# Antibody replacements against UPF0102 protein DWV34_11015

The target is UPF0102 protein DWV34_11015, from the Terrabacteria group.

Target sequence: MKNHRKTGMEKEETACRFLLTQGYEVIERNFYSRYGEIDIIARDGQYLVFAEVKYRRSTAFGYPGEAVDRRKQQKIHKTAEYYLFCRGMFDRPARFDVVEIIGKKIRVIKNAF

Starting Fv, numbered sequentially along each chain: VH: QVQLVQSGAEVKKPGSSVKVSCKASGGSIRGNQISWVRQAPGQGLEWMGWIITTLGRTNYAQKFQGRVIITADESSNTAYMELNSLKSEDTAVYYCAKLWYIKDYSKGSNSLIYKEIWGQGTMVTVSS VL: DIVLTQTPLSLPVSLGDQASISCRSSQSVVFINGDTYFHWYLQKPGQSPKLLIYKVSNRASGVPDRFSGSGSGTDFTLKISRVEAEDLGVYFCSQPDEDLVTTFGAGTKLELK

Predicted starting complex, target first:
């Protein structure tokens, strides 16, 4: 049995390296609260970015709007509240990005949700 | 030197609404946590809720859920607290407070100084 | 919701005395980051509350070092090593619960004998 956690960690590592090439500064990974988890917390210029990593196996693309479902968005938003409370990064605008990995192709969807 | 200046005192009738403003100067409301706290005459402090302006998200005390609306308008650098369906027991001084961090270079790169300032308060009197 | 019980409710002192104010929380709340968000405020007559101590023991900017905070779990203490006239007023403790709902204690009036 392959450990799904190890596979997820490999995709997150790939996402982090890609964000660095795009000029992001990664602050923290796998921040969790009792509500859920945020995969990557980063800085992009003046923005504090909360990024969700999504993996798709095939070159067949999902439909527009399938990036992060509403329930997952709610969990990420509540976890971001908790993050700001615990870390005190209140003086920066925030943004929620998606790092999409489709096969070997990676892209960042800024302000995805 | 951030300052919070609140709107003036108001006299309201039961059943009406009040909207108190809290304007920041010397700093931005953007990226800030703004809390609202009230104090009835001769009483202690009662937390009403907060907004995290970075996220546009609010949290309200259960007692005020459904009656309070906390908002922020970054273009005017102003936060608002609206309290609906006023009762005589809502007579109080209403405070806004801003919370933020600054970097403490005297203690190393990872040190943060916590800052919190309060507005001057807004007296709201609810009487017939 | 957390209940904060302050003792005493009134503390008469002479200038130069040491003063000690207790606050007991109905819940022990330690956030995932290991922090306890327990704060102390002073409200002087006719003024807004002002932050004195944040996160149990950290003095806010401009607060004299005669003020100290301590505690853990459910028991917290504010001490003033030598009371000055400017220290007179009402002291409040505060703490959020795990849902970030904040509670204040009833207050302790520090007043001259």
């Amino acid at each position: 049995m392959k450990n799904h956690r190890k596979t997820g960690m490999e995709k997150e590592e790939t996402a982090c390296r890609f964000l660095l090439t795009q000029g992001y500064e990664v602050i923290e990974r796998n921040f969790y609260s009792r509500y859920g988890e945020i995969d990557i917390i980063a800085r992009d210029g003046q923005y504090l970015v909360f990024a969700e990593v999504k993996y798709r196996r095939s070159t067949a693309f999902g439909y527009p709007g399938e990036a992060v479902d509403r329930r997952k968005q709610q969990k990420i938003h509540k976890t971001a509240e908790y993050y700001l409370f615990c870390r005190g990064m209140f003086d920066r605008p925030a943004r929620f990005d998606v790092v999409e990995i489709i096969g070997k192709k990676i892209r960042v969807i800024k302000n995805a949700f | 030197q951030v300052q919070l200046v609140q709107s003036g005192a108001e006299v309201k009738k039961p059943g009406s609404s009040v909207k108190v403003s809290c304007k920041a100067s010397g700093g931005s409301i953007r990226g800030n946590q703004i809390s609202w706290v009230r104090q009835a005459p001769g009483q202690g402090l009662e937390w009403m809720g907060w907004i995290i302006t970075t996220l546009g998200r609010t949290n309200y005390a259960q007692k005020f859920q459904g009656r309070v609306i906390i908002t922020a308008d970054e273009s005017s650098n102003t936060a608002y607290m609206e309290l609906n369906s006023l009762k005589s027991e809502d007579t109080a001084v209403y405070y806004c407070a801003k919370l933020w961090y600054i970097k403490d270079y005297s203690k190393g790169s990872n040190s943060l100084i916590y800052k919190e300032i309060w507005g001057q308060g807004t007296m709201v009197t609810v009487s017939s | 919701d957390i209940v904060l019980t302050q003792t005493p409710l009134s503390l008469p002192v002479s200038l130069g005395d040491q003063a000690s104010i207790s606050c007991r929380s109905s819940q022990s709340v330690v956030f995932i980051n290991g922090d306890t968000y327990f704060h102390w405020y002073l409200q002087k007559p006719g003024q807004s509350p002002k932050l004195l101590i944040y996160k149990v023991s950290n003095r806010a900017s401009g607060v004299p070092d005669r003020f100290s905070g301590s505690g853990s779990g459910t028991d917290f203490t504010l001490k003033i090593s030598r009371v000055e006239a400017e220290d007179l007023g009402v002291y409040f403790c505060s703490q959020p619960d795990e849902d970030l709902v904040t509670t204040f204690g009833a207050g302790t009036k520090l007043e001259l004998k």

All structures and binding changes here come from computer prediction, not from experiments.

## Round 1: heavy N32Q, T54S, R57K; light F31H

Q: What do these fairly conservative replacements in CDR-H1, H2 and L1 do?

A: Predicted affinity is much lower, and no reliable pose emerges. Originally, heavy Arg57 forms a salt bridge with target Glu81, heavy Thr54 meets target Leu84 and Ala94, and light Phe31 lies against target Tyr82, Phe85 and Cys86. Shorter or more polar substitutes may fit poorly, though none is tested alone.

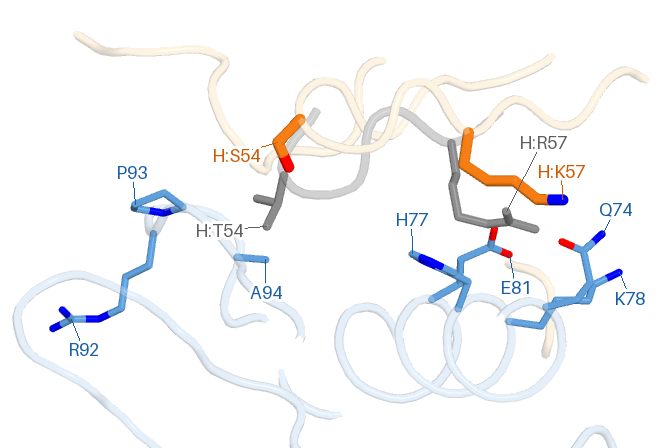
Heavy T54S and R57K overlaid on the starting pose near target His77, Glu81 and Ala94, with old side chains gray, new ones orange and target residues blue. The close-ups each come from a single predicted structure, whose polar contacts are dashed; some don't hold up in repeat predictions, and the text doesn't count them.

## Round 2: heavy L55G; light N33M

Q: How does the design respond to glycine in CDR-H2 and methionine in CDR-L1?

A: It comes out far behind in the prediction, without a dependable pose. Heavy Leu55 normally nestles among target Ala80, Glu81, Leu84 and Phe96, while light Asn33 hydrogen-bonds to the backbone of target Cys86. Glycine cannot fill that largely hydrophobic site, and methionine lacks the amide; either loss could matter.

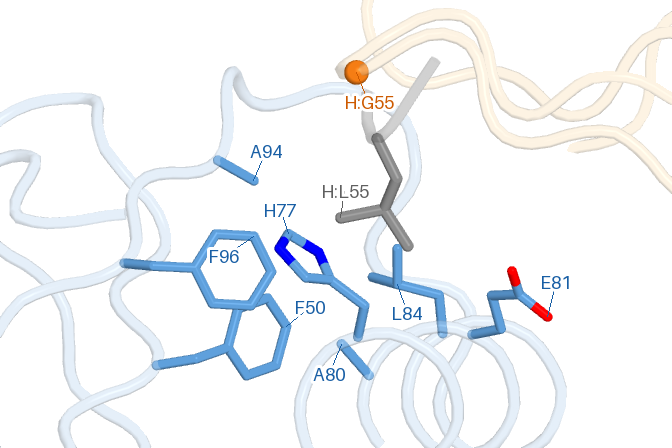
Heavy L55G overlaid on the starting pose, beside target Ala80, Glu81, Leu84 and Phe96.

## Round 3: heavy G31R, R57K; light P96K, L100A

Q: What follows from these changes across CDR-H1, H2 and L3?

A: The predicted effect is strongly negative, and the placement becomes uncertain. In the starting design, heavy Gly31 makes a backbone hydrogen bond with target Phe90, light Leu100 rests on target Phe85, and light Pro96 grazes it. Trading hydrophobic cover for a nearby charge plausibly suits that ring badly.

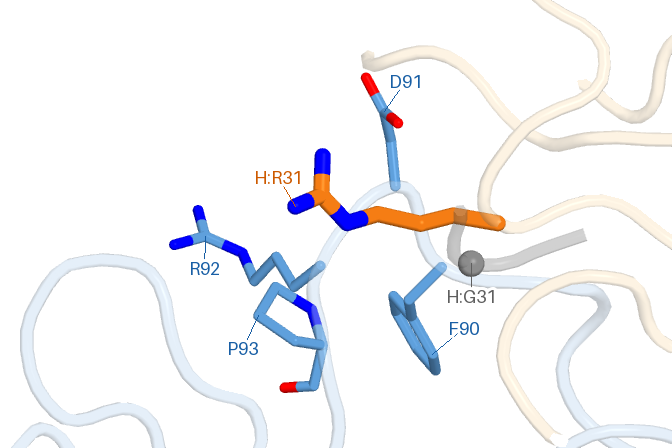
Heavy G31R near target Phe90, Asp91, Arg92 and Pro93.

## Round 4: heavy R30K, I52V; light N33G, Y37L

Q: What happens when each of these side chains gets smaller?

A: The set is predicted to weaken binding greatly, leaving no trustworthy pose. Beforehand, heavy Arg30 touches target Pro93, heavy Ile52 touches target Glu81, light Asn33 bonds to target Cys86, and light Tyr37 leans on target Phe85. Trimming them together may loosen both chains' fit.

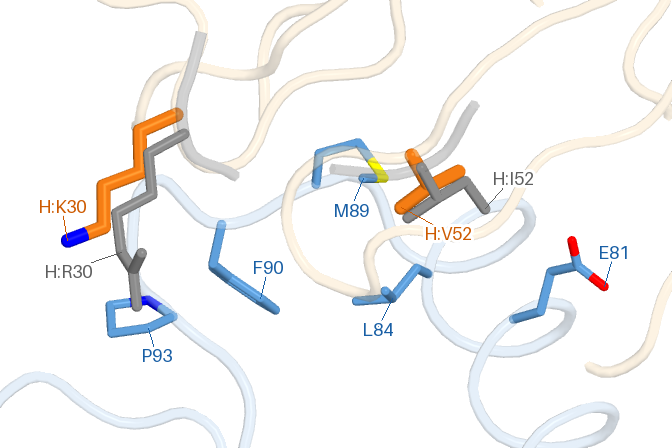
Heavy I52V and R30K with target Glu81, Leu84, Phe90 and Pro93.

## Round 5: heavy G31K, L55K, R57L; light D99P

Q: How does this rearrangement of charges fare?

A: It is expected to reduce affinity sharply, and the model settles on no pose. The replacements remove the salt bridges from heavy Arg57 to target Glu81 and from light Asp99 to target Arg34. Lysine also takes over heavy Leu55's greasy site, where a charge is probably costly.

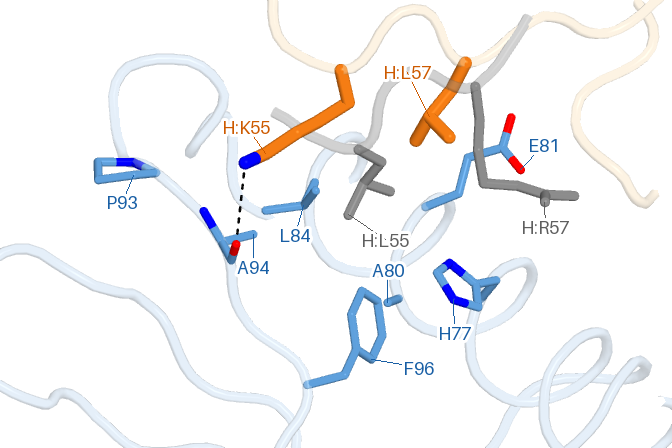
Heavy L55K and R57L near target His77, Glu81, Leu84 and Phe96.

## Round 6: heavy N32G

Q: What does removing this CDR-H1 side chain do?

A: Predicted affinity is higher, and the variant becomes the current lead. Asparagine and glycine both only brush target Phe90, but heavy Thr54 gains contact with target Arg92. Glycine's small size and backbone freedom may let the neighboring loops settle more comfortably.

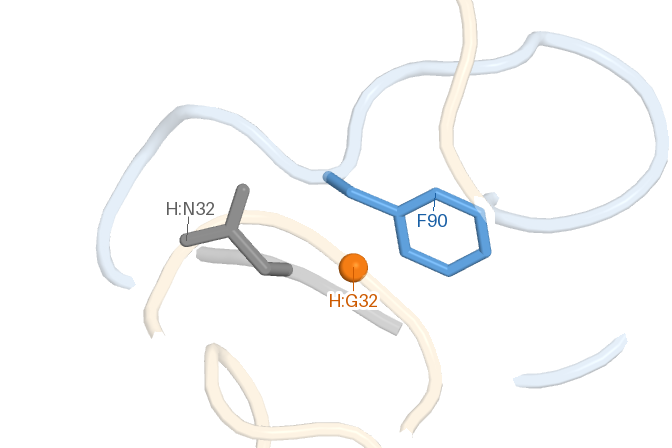
Heavy N32G beside target Phe90.

## Round 7: heavy I52A, L55R; light P96G, E98Q

Q: How do these CDR-H2 and L3 replacements compare with the current lead?

A: They fall far behind in the prediction, with no credible pose. In the lead, heavy Ile52 spans target Glu81 and Phe90, and heavy Leu55 reaches target Leu84 and Phe96; the replaced light residues make only glancing contact. Disrupted hydrophobic packing in CDR-H2 is a likely, though unisolated, cause.

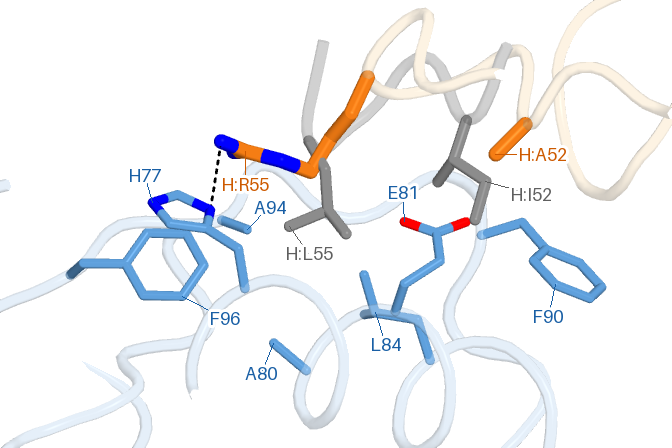
Heavy L55R and I52A among target Glu81, Leu84, Phe90 and Phe96.

## Round 8: heavy G32S

Q: What is the effect of serine at this CDR-H1 position?

A: The predicted effect is negative, so glycine stays. Serine skims target Phe90 just as glycine does. Heavy Gln33 gains contact with that ring, while heavy Leu55 loses target Ala80. These shifts explain little, but glycine outranks both asparagine and serine, suggesting that the loop prefers no side chain here.

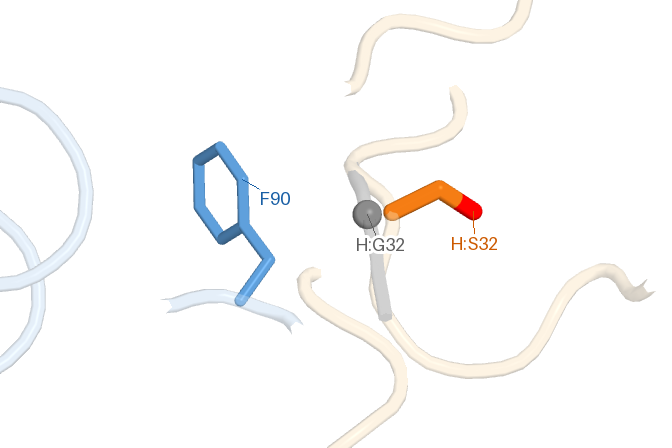
Heavy G32S next to target Phe90.

## Round 9: heavy Y101P; light Y37F

Q: What comes of replacing these tyrosines in CDR-H3 and L1?

A: The pair is predicted to weaken binding. Heavy Pro101 still meets target Gly88 and Phe90, but lacks the tyrosine's hydrogen bond to the backbone of target Phe85. Light Phe37 keeps its contact with target Phe85, and light Leu100 gains target Glu81. The missing bond is a reasonable suspect.

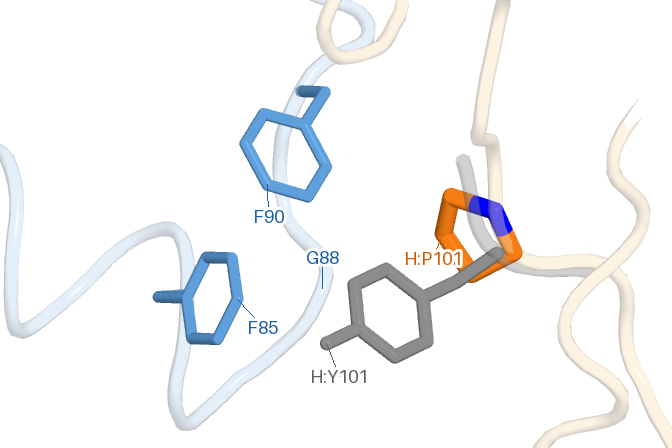
Heavy Y101P with target Phe85, Gly88 and Phe90.

## Round 10: heavy R30E, G32P, T54Q; light I32E

Q: How does this mix of acids, proline and glutamine perform?

A: Predicted affinity is lower. Light Glu32 gains a salt bridge with target Arg87 but gives up isoleucine's packing on target Phe31 and Tyr32. Heavy Gln54 hydrogen-bonds to the backbone of target Arg92, while threonine's backbone bond with target Ala94 disappears. Heavy Tyr101 also loses its bond to target Phe85. The new polar contacts apparently cannot offset these losses and the removal of heavy Gly32.

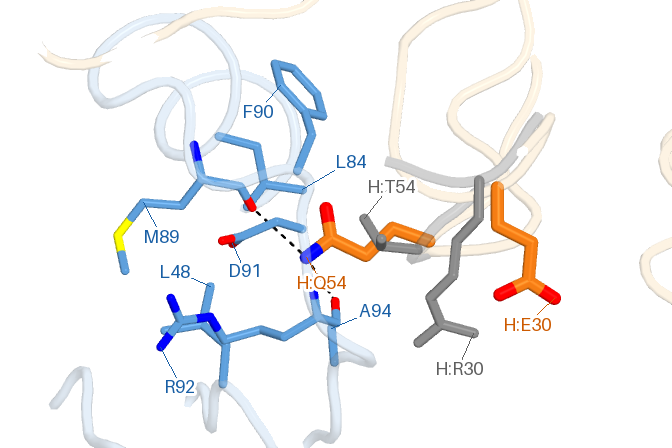
Heavy T54Q and R30E near target Leu84, Phe90, Arg92 and Ala94.

## Round 11: heavy Q33L, Y105R

Q: What do leucine in CDR-H1 and arginine in CDR-H3 bring?

A: They are expected to enhance affinity, and both enter the current lead. Heavy Leu33 sits against target Phe90, which glutamine only grazed, although heavy Leu55 loses target Ala80. Heavy position 105 has no lasting target contact either way. Hydrophobic cover for the ring is the likelier explanation, but the replacements are not separated.

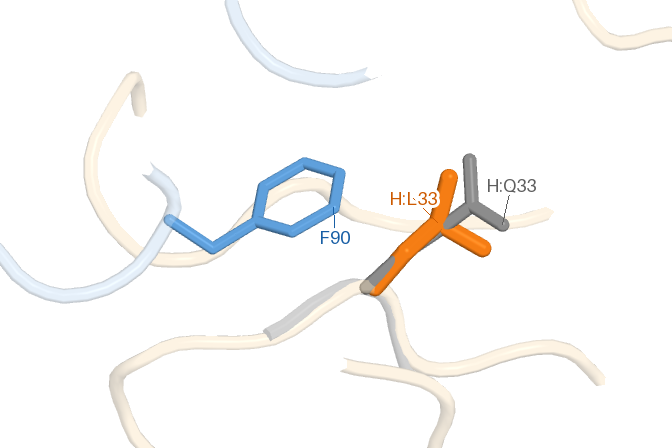
Heavy Q33L beside target Phe90.

## Round 12: heavy R30S

Q: What happens when this CDR-H1 arginine becomes serine?

A: Predicted affinity is essentially unchanged, and the lead keeps arginine. By now heavy Arg30 has no persistent target contact, and serine makes none either, so the long, charged side chain appears dispensable.

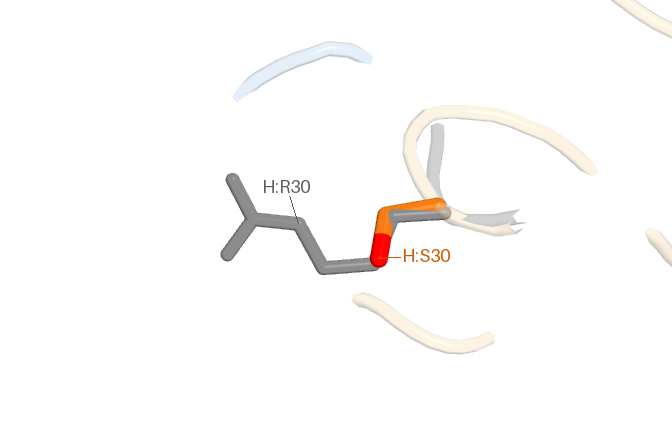
Heavy R30S, with no target residue near enough to draw.

## Round 13: heavy T54Y, R57L, I113D; light I32Y

Q: How does the design fare with added tyrosines and shifted charges?

A: It comes out behind in the prediction. Heavy Tyr54 extends along target Asp91, Arg92 and Pro93, and light Tyr32 adds a hydrogen bond to target Arg87. However, heavy Leu57 cannot form arginine's salt bridge with target Glu81, heavy Leu55 loses target Glu81 and Leu84, and heavy Tyr101 loses its bond to target Phe85. Gains at the rim seem to come at the center's expense.

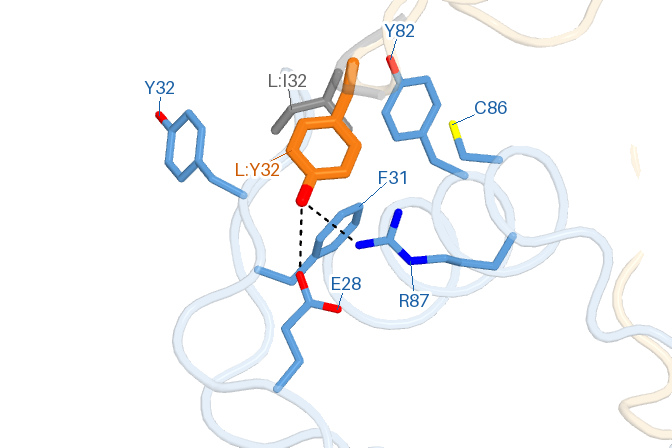
Light I32Y near target Phe31, Tyr82 and Arg87.

## Round 14: heavy T54W; light P96W, E98Y, L100W

Q: What do large aromatics do in CDR-H2 and L3?

A: The predicted effect is severely negative, and no pose can be trusted. In the lead, heavy Thr54 touches target Arg92, light Glu98 lies on target Tyr82, and light Leu100 meets target Phe85, with light Pro96 close by. So much added bulk probably overcrowds these sites.

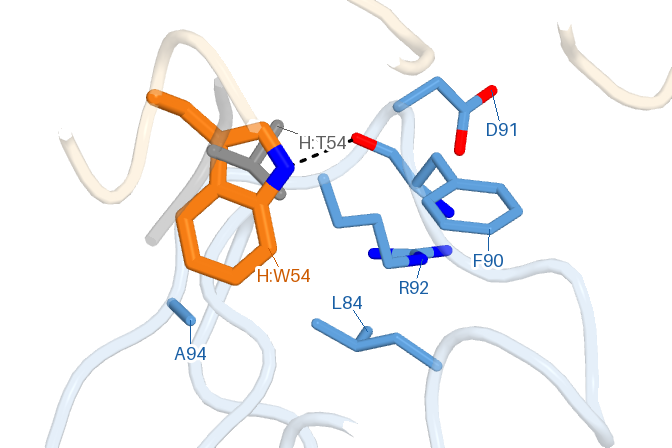
Heavy T54W near target Leu84, Phe90, Arg92 and Ala94.

## Round 15: heavy R30S, Y114F; light D35N, P96T

Q: What results from these replacements across CDR-H1, H3, L1 and L3?

A: They are predicted to strengthen binding, and all join the current lead. Light Thr96 packs against target Phe85, which proline merely skimmed, and light Leu100 gains target Glu81. The other replaced positions make no steady target contact, and heavy R30S was neutral alone. A snugger CDR-L3 is plausible, though indirect effects may contribute.

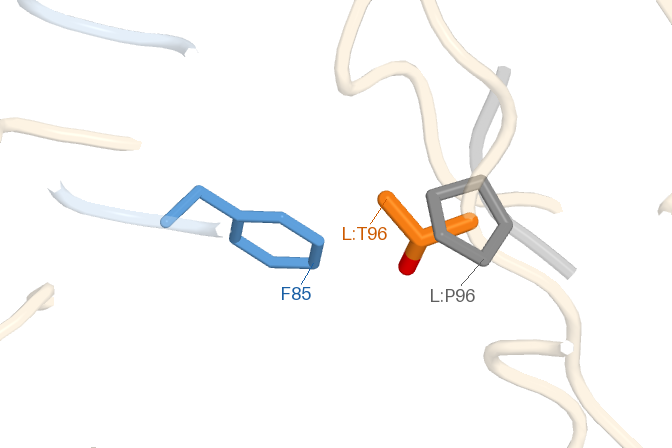
Light P96T beside target Phe85.

## Round 16: heavy Y101F; light L100N

Q: What is the effect of changing polarity in CDR-H3 and L3?

A: Predicted affinity is far lower, with no convincing pose. Heavy Phe101 lacks the hydroxyl suited to bonding with the backbone of target Phe85. Asparagine puts a polar amide where light Leu100 lay against target Glu81, Tyr82 and Phe85. Either change could undermine the hold on this helix.

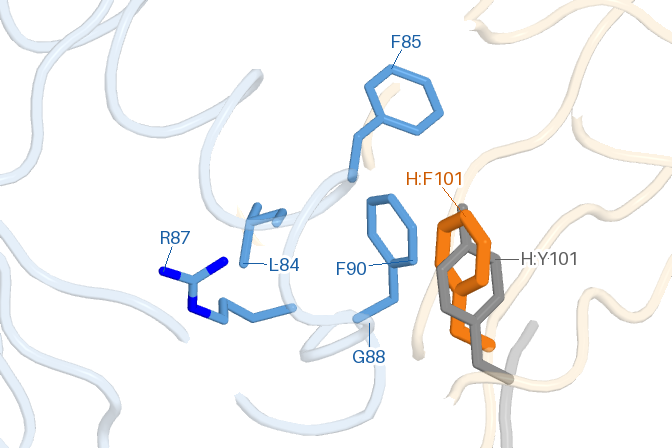
Heavy Y101F with target Phe85, Gly88 and Phe90.

## Round 17: heavy L112A; light Y37F

Q: How does trimming these CDR-H3 and L1 side chains turn out?

A: It is expected to reduce affinity, so the lead stands. Heavy Ala112 loses leucine's faint contact with target Cys86, Arg87 and Gly88. Light Phe37 retains target Phe85 and adds Cys86, but light Phe31 slips off target Phe85. Both variants carrying light Y37F trail in the prediction, although neither isolates it.

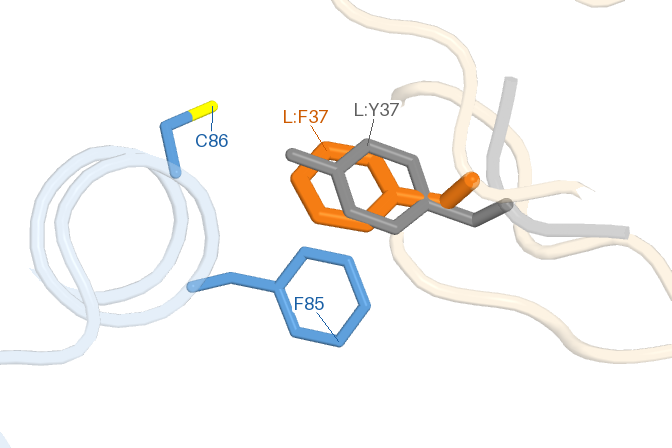
Light Y37F next to target Phe85 and Cys86.

## The best design and what the target wants

The round 15 design is the best overall, far ahead of the start in the prediction and with a confidently modelled interface. It carries heavy R30S, N32G, Q33L, Y105R and Y114F, plus light D35N and P96T.

Its sequence: VH: QVQLVQSGAEVKKPGSSVKVSCKASGGSISGGLISWVRQAPGQGLEWMGWIITTLGRTNYAQKFQGRVIITADESSNTAYMELNSLKSEDTAVYYCAKLWYIKDRSKGSNSLIFKEIWGQGTMVTVSS VL: DIVLTQTPLSLPVSLGDQASISCRSSQSVVFINGNTYFHWYLQKPGQSPKLLIYKVSNRASGVPDRFSGSGSGTDFTLKISRVEAEDLGVYFCSQTDEDLVTTFGAGTKLELK

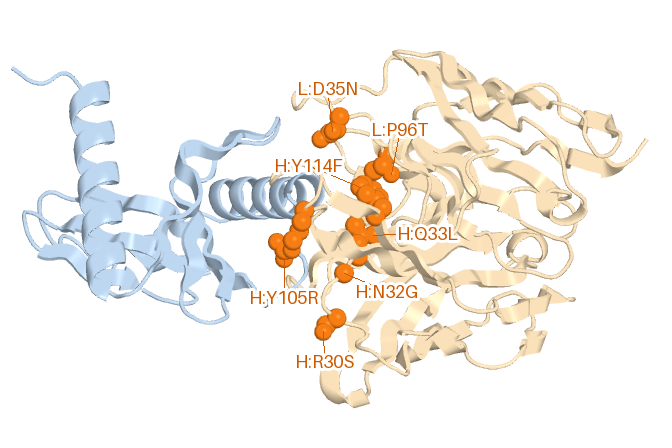
The whole final complex, with the target pale blue, the binder pale orange and side chains that differ from the start as orange spheres.

The predictions favor close, largely hydrophobic packing along the target helix bearing Glu81, Tyr82, Leu84 and Phe85, and on the following loop's Phe90. Light Phe31, Tyr37, Thr96 and Leu100 surround target Phe85. Heavy Leu33, Ile52 and Tyr101 cover target Phe90, while heavy Leu55 meets target Leu84 and Phe96. Glycine is preferred at heavy 32.

They also favor keeping the polar anchors: heavy Arg57 with target Glu81 and His77, heavy Tyr101 with the backbone of target Phe85, light Glu98 with target Tyr82, and light Asp99 with target Arg34 and Tyr35.

Although the evidence comes mostly from combined replacements, the predictions argue against glycine or charge at heavy 55, small or polar residues at light 100, losing tyrosine at heavy 101 or light 37, crowding CDR-L3 with aromatics, and trading central contacts for new ones at the rim.